The target is a redox-active protein from Desulfovibrio.

Target sequence: MDAHQETDRRIAEMVRACYWDRDINCARTTLYCMSRLFDLPLDPQLDRAAIGLNGAGRMGCQCGLLEGALLFLGIHASFLGKTEKEVCAVCGRYTAAFQKHFGGIDCRVLRPGGFQKSDPPHLCEGLTVEAVRLLHDFVAALR

Starting binder sequence: SKKEYRKARRKFKKRLDKMYAPIRAREKKNSGRMTDEEFDEFKREEMERNLKAFKKHWKKRHQ

This is the structural model for those sequences.
Amino acid sequence: MDAHQETDRRIAEMVRACYWDRDINCARTTLYCMSRLFDLPLDPQLDRAAIGLNGAGRMGCQCGLLEGALLFLGIHASFLGKTEKEVCAVCGRYTAAFQKHFGGIDCRVLRPGGFQKSDPPHLCEGLTVEAVRLLHDFVAALR
Amino acid sequence: SKKEYRKARRKFKKRLDKMYAPIRAREKKNSGRMTDEEFDEFKREEMERNLKAFKKHWKKRHQ
């Protein structure tokens, strides 16, 4: 089993646990997974700050998978010593990669029909696994 | 009612199933790390959890 297969399995397991054992949203799940993958402990207040980043309070706007990624990149790139300008550039590059990969950045694009009253929590599990893998690969390539 | 539930579940399942088609396509194009059989199992397990959650959520909304 190569390193990618082990990482992919670990990501899927963490996403499943975040959604079905902890019952947290996509942005918080992204932060948790990346925190564990890169050994970067995150302040509990950051976790709380991400509660509303689920398509802008479930309005179907910017996806929490992207919002959580931008929060992580801001912290991680800063920790690596990048300037504010450099951090913003990294975030812009990731957003472009996300948009190229998924075809959009809003929940409406990524999940047809957006948020519906009939939707159970955690509908986006498969997308979350995919997005965390994308982010992991992006961050790993940064150094 | 049970009839309303079955119709709603069928519609939700079709929507959920449609969400996995682009995921499979991107997996093949970009990573290629899953075989078709592995992806089918991944999808099946996730859909099972989502359908179970749909039933629980529907019951709460119709209590």

Every structure and effect described here comes from a predictive model, not a measurement, and real binding may differ.

## Design 1

We begin with p.Asn50Thr. Asn50, in the binder's second helix, only grazes the target around Trp20, Pro120, Leu123 and Glu125. Here's the takeaway: predicted binding improves. Thr50 makes similarly light contact, so the contacts don't explain the gain, though threonine's methyl group may suit these largely nonpolar neighbours. This becomes the template, the leading design on which we build and against which we compare.

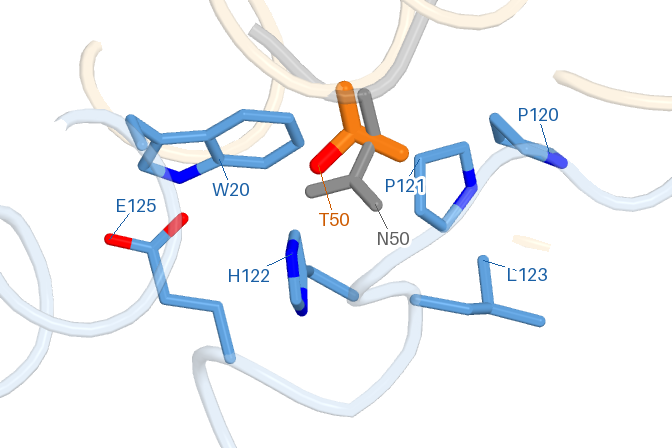
The p.Asn50Thr swap near target Trp20, Pro120, Leu123 and Glu125, with the old side chain gray, the new one orange and target residues blue. Only one of the repeated predictions is pictured each time, with dashes for its possible hydrogen bonds; only those that persist from model to model count as bonds in the text.

## Design 2

Next is p.Asn30Ser, in the first helix, where Asn30 rests against the target's His101. Introducing this swap keeps predicted affinity about where it was. The shorter serine hardly reaches His101, which suggests that this contact contributes little. We keep the template.

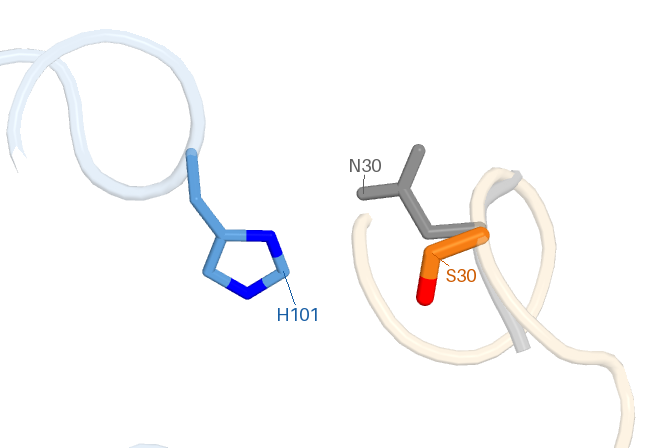
The p.Asn30Ser swap beside target His101.

## Design 3

Now a pair, p.Arg26Asp/p.Glu46Asp. The binder's Arg26 lies against target His101 and Phe102 and forms a salt bridge with Glu130. Its Glu46 hydrogen-bonds to the target's Gly126 backbone but sits against Glu125, another negative charge. Our note on this one: probably a much worse binder, by prediction. The model cannot place it reliably on the target. An acid facing Glu130 plausibly turns attraction into repulsion, but we can't separate the swaps. Both are dropped.

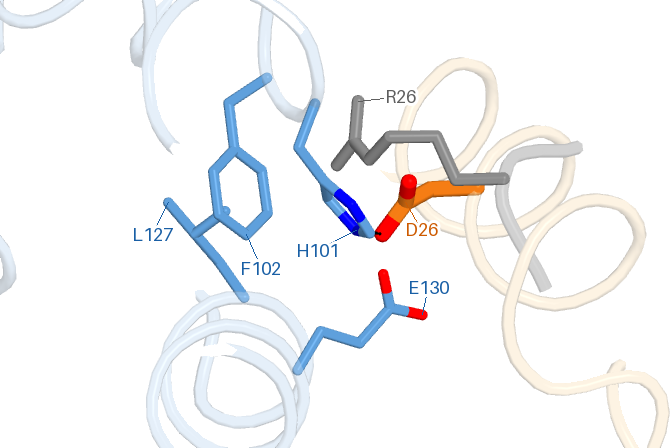
The p.Arg26Asp swap with target His101, Phe102, Leu127 and Glu130.

## Design 4

Take p.Ile23Tyr/p.Glu27Trp, both in the first helix. Ile23 nestles against target Gly126 and Leu127, and Glu27 has no more than a starting-design salt bridge with target Arg133 to its name. The takeaway is that predicted binding deteriorates sharply. Tyr23 keeps Gly126 but loses Leu127, Trp27 just brushes Glu130, and the binder's Arg33 loses its salt bridge to Asp8. The rings may be too bulky here, though either could be responsible. The template stays.

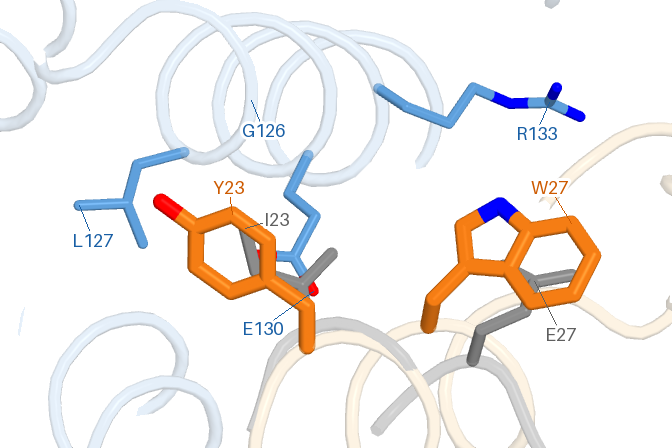
The p.Ile23Tyr/p.Glu27Trp swaps with target Gly126, Leu127, Glu130 and Arg133.

## Design 5

With p.Arg6Gln we go near the start of the first helix, where Arg6 makes no lasting contact with the target. Introducing it leaves expected affinity essentially unchanged. Gln6 makes no lasting contact either, so the lost charge probably matters little. We don't carry it forward.

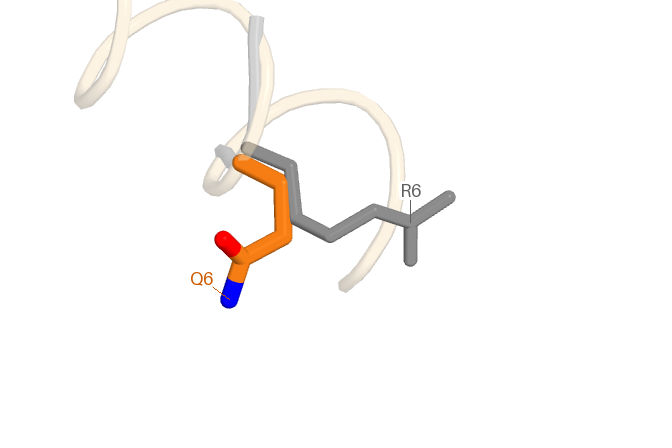
The p.Arg6Gln swap, with no target residue close enough to draw.

## Design 6

Here we have p.Ile23Val/p.Arg33Met. Ile23 covers target Gly126 and Leu127. Arg33, in the binder's loop, leans on and hydrogen-bonds to target His4, and forms salt bridges with Asp8 and Asp137. The prediction marks this as probably a far weaker binder. No trustworthy bound arrangement emerges. Methionine cannot pair with the aspartates, and valine offers less nonpolar surface; either loss could matter. We keep neither.

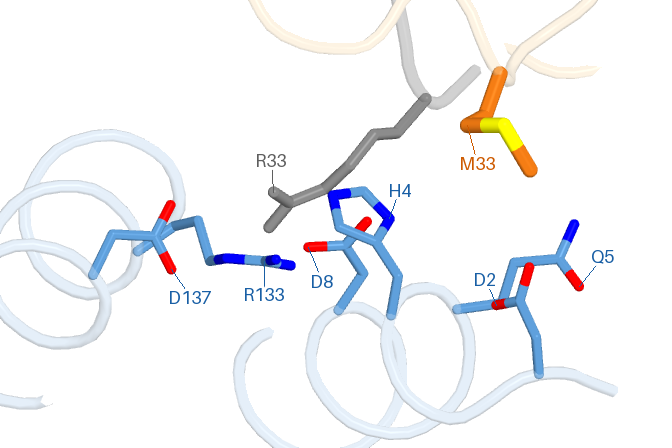
The p.Arg33Met swap with target His4, Asp8, Arg133 and Asp137.

## Design 7

In the second helix we try p.Ala53Gly, where the alanine's methyl group meets target Trp20. The takeaway here: modelled binding holds steady. Gly53 only skims Trp20, and the binder's Tyr20 loses touch with target Gly126. Both contacts seem dispensable in this setting, but nothing is gained, so the template stands.

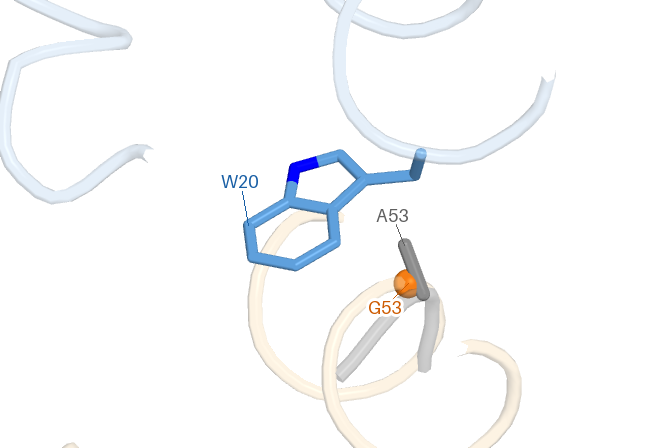
The p.Ala53Gly swap beside target Trp20, with the old binder laid onto the new pose.

## Design 8

Consider p.Phe42Trp/p.Glu46Asp, also in the second helix. Phe42 sits on target Val129, while Glu46 presses against Glu125 and hydrogen-bonds to the Gly126 backbone. Introducing the pair lowers predicted affinity. Trp42 contacts Gly126 instead of Val129, and the binder's Ile23 loses Leu127. Asp46 gives up the hydrogen bond yet remains near Glu125, so it may keep the repulsion without the compensation. The blame can't be divided, and both swaps go.

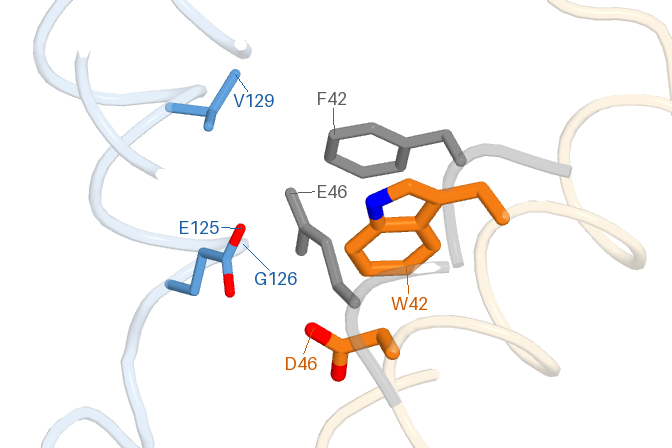
The p.Phe42Trp/p.Glu46Asp swaps with target Glu125, Gly126 and Val129.

## Design 9

Now p.Arg15Gln, in the first helix. Arg15 reaches into a target loop, hydrogen-bonding to Gln116 and the backbones of Pro112 and Gly114, and forming a salt bridge with Asp119, though it lies near the positive Arg111. We note this as probably a neutral change in predicted binding. The binder shifts: Gln15 hydrogen-bonds to Asp119 and meets Pro120 and Leu123, while Glu46 finds a salt bridge with target Arg16. The new contacts may offset those lost. We stay with the template.

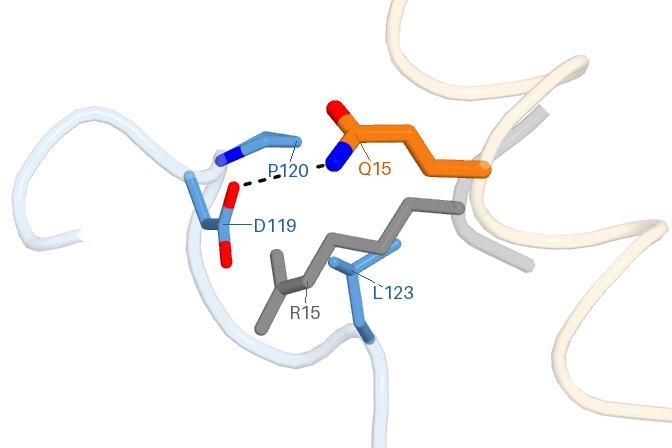
The p.Arg15Gln swap with target Asp119, Pro120 and Leu123, the old binder laid onto the new pose.

## Design 10

One turn along comes p.Met19Leu. Met19 lies against target Pro112 and Leu123. Our takeaway is that computed binding stays about level. Leu19 keeps these neighbours and adds Arg111, so a nonpolar side chain of similar size appears to do the same job. The template keeps its methionine.

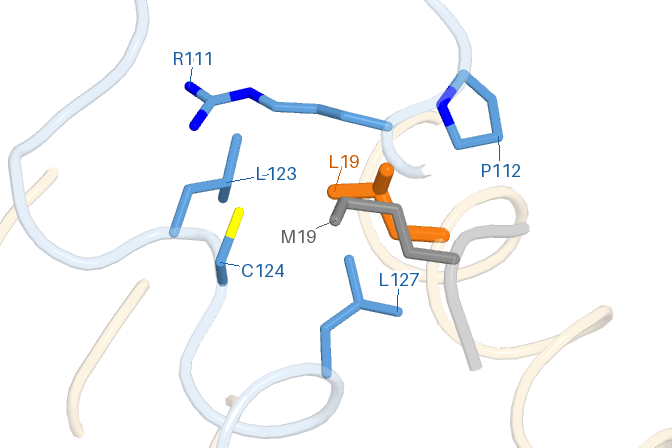
The p.Met19Leu swap with target Arg111, Pro112, Leu123, Cys124 and Leu127.

## Design 11

In the same region we try p.Leu16Glu/p.Met19Tyr. The binder's Leu16 is only lightly in touch with target Leu123, while Met19 rests on it and on Pro112. Introducing these swaps greatly lowers expected affinity. The model finds no dependable way to dock the binder. A charge beside this nonpolar patch could be costly, as could a large, rigid ring within it, and we can't tell which. Both are discarded.

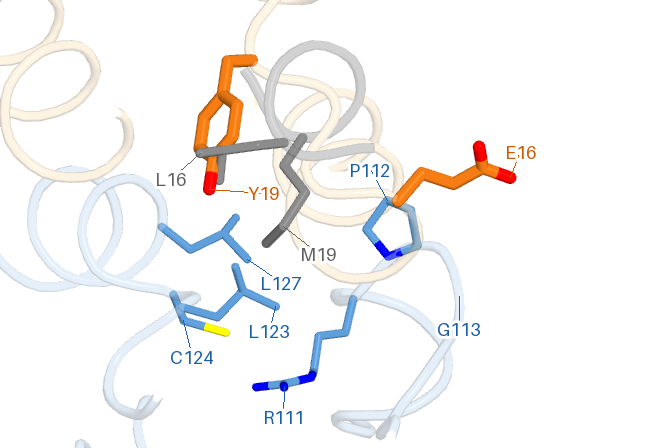
The p.Leu16Glu/p.Met19Tyr swaps near target Pro112, Leu123 and Leu127, with the variant laid onto the earlier design's pose.

## Design 12

Late in the second helix is p.His57Pro. His57 hydrogen-bonds to the backbones of target Lys117 and Asp119 and lies along Ser118 to Pro120. The prediction reads: probably a worse binder. Pro57 makes only glancing contact with that loop. Proline cannot donate hydrogen bonds and tends to disrupt helices, and either property could explain the decline. His57 stays.

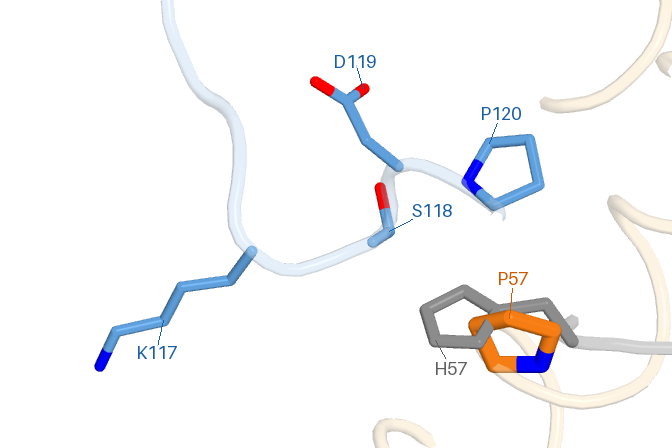
The p.His57Pro swap with target Lys117, Ser118, Asp119 and Pro120.

## Design 13

Back in the binder's loop, we make p.Arg33Trp. Recall that Arg33 engages target His4, Asp8 and Asp137, despite the like-charged Arg133 nearby. Here's the takeaway: predicted binding deteriorates a great deal. Trp33 lies against His4, Asp8 and Arg133, but the salt bridges and hydrogen bond are gone. Because this swap comes alone, we can infer that bulk is no substitute for arginine's charge and hydrogen bonding here. We keep Arg33.

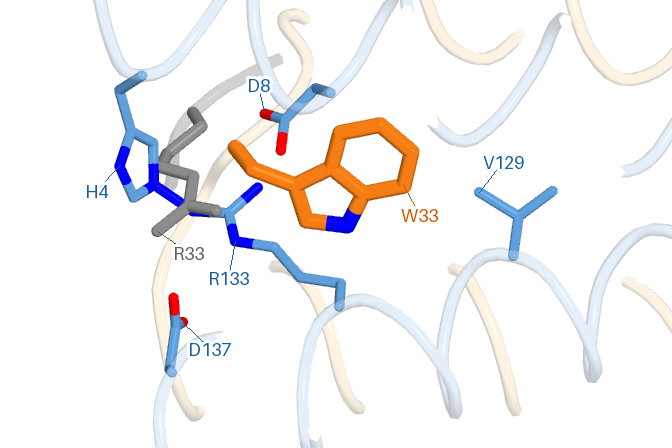
The p.Arg33Trp swap with target His4, Asp8, Val129, Arg133 and Asp137.

## Design 14

Next, p.Arg10Lys/p.Glu46Gly. Arg10, in the first helix, has no persistent target contact. Glu46 still hydrogen-bonds to the target's Gly126 backbone while crowding the negative Glu125. Introducing the pair raises predicted affinity substantially. Lys10 stays clear of the target, Gly46 scarcely meets Glu125, and the binder's Phe42 gains contact with Gly126. Relief of charge repulsion is a plausible reason, and one that the earlier aspartate could not offer, but neither swap is tested alone. Both enter the template.

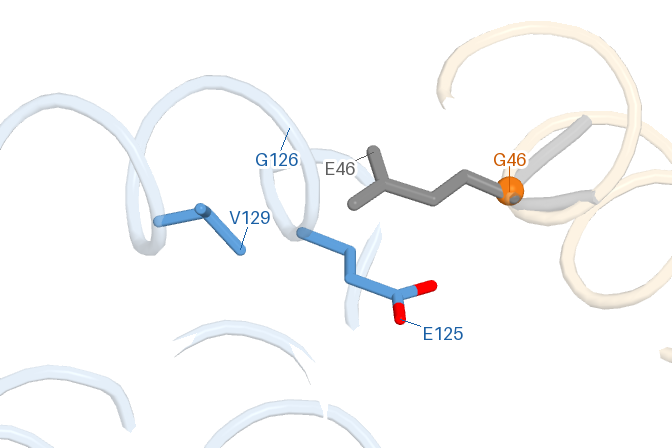
The p.Glu46Gly swap with target Glu125, Gly126 and Val129.

## Design 15

Now p.Arg33Gln/p.Arg49Phe. Arg33 pairs with target Asp8 and Asp137. Arg49, in the second helix, lies along target Arg16 and Trp20 and forms a salt bridge with Glu125. Our note says this is probably a much poorer binder in the model. Its position on the target becomes uncertain. Neither replacement can form salt bridges, which fits the earlier trouble at position 33 but leaves Arg49's own importance open. The template is unchanged.

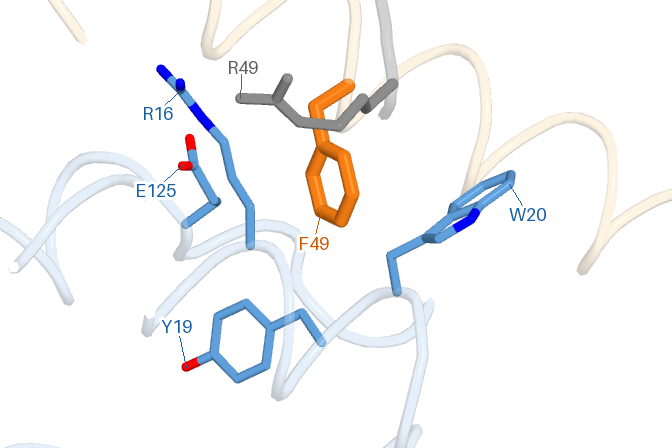
The p.Arg49Phe swap with target Arg16, Tyr19, Trp20 and Glu125.

## Design 16

We turn to p.Pro22Gly. Pro22 sits within the first helix, with no sustained target contact. The takeaway: predicted binding improves. Gly22 has no such contact either, but the binder's Met19 moves from target Leu123 and Cys124 to Leu127. The contacts offer no clear explanation; perhaps removing proline lets the helix settle differently. This becomes the template.

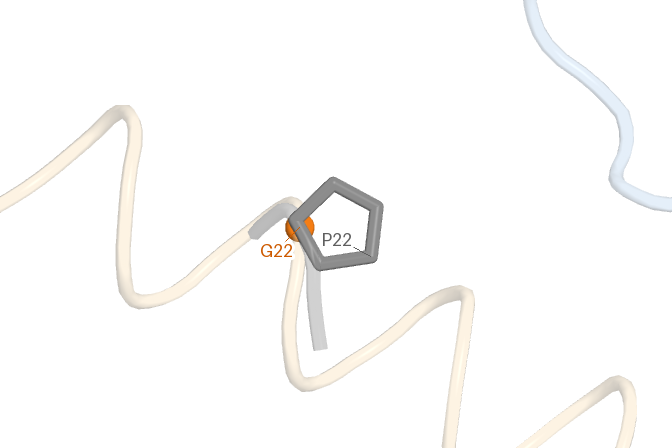
The p.Pro22Gly swap, with no target residue near enough to show.

## Design 17

We revisit p.Arg6Gln on the updated template, where Arg6 still makes no regular target contact. Introducing it keeps modelled affinity about the same. Gln6 also stays out of the interface, which likely explains the indifference. The template stands.

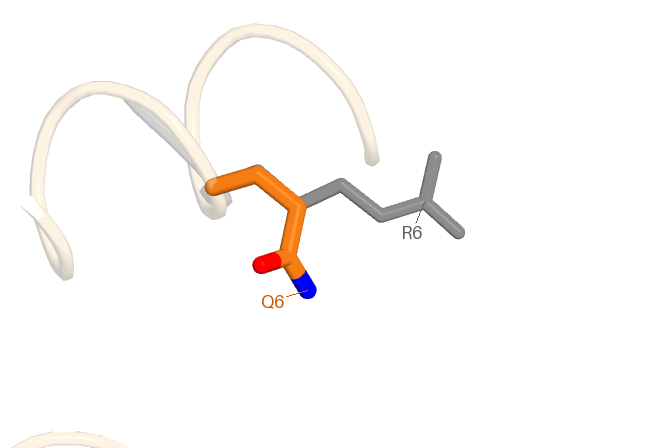
The p.Arg6Gln swap, again with no target residue in drawing range.

## What the target wants

The best design overall is design 16, carrying p.Arg10Lys/p.Pro22Gly/p.Glu46Gly/p.Asn50Thr. It is predicted to bind far better than the starting binder, and its interface is modelled with confidence.

Final binder sequence: SKKEYRKARKKFKKRLDKMYAGIRAREKKNSGRMTDEEFDEFKREGMERTLKAFKKHWKKRHQ

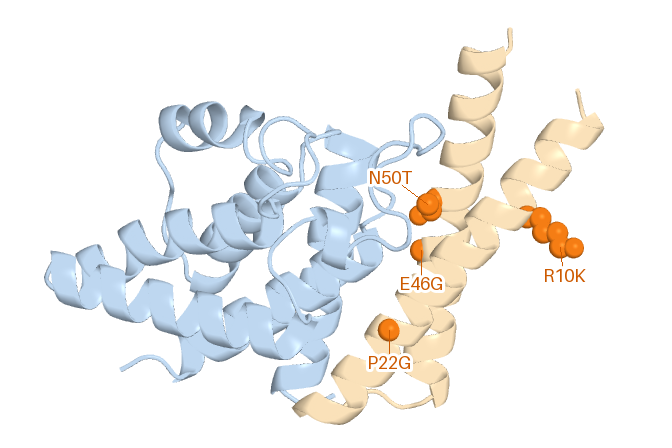
The final complex, with the target pale blue, the binder pale orange and side chains that differ from the start as orange spheres.

The predictions favor positive charges facing the target's acids. The clearest case is the binder's Arg33, against target Asp8 and Asp137. Arg26 opposite Glu130 and Arg49 opposite Glu125 also look worth keeping, although they are only changed in pairs. Along the target's Lys117 to Pro120 loop, the binder's His57 supplies hydrogen bonds, while position 15 accepts arginine or glutamine.

Between the charges, the model favors moderately sized nonpolar side chains: methionine or leucine at binder position 19 near target Pro112, and, more tentatively, Ile23 on Gly126 and Leu127 and Phe42 on Val129. The binder's Phe12 and Phe54 cover target Pro120 but remain untested. Threonine is preferred to asparagine at binder position 50, and positions 6, 30 and 53 tolerate the swaps tried.

Finally, the predictions favor avoiding proline at binder positions 22 and 57 and an uncharged residue at 33. On the evidence of paired swaps, they also argue against larger rings at 19, 23 and 42, and against acids facing target Glu130 or Glu125, where the best design has a small, neutral Gly46.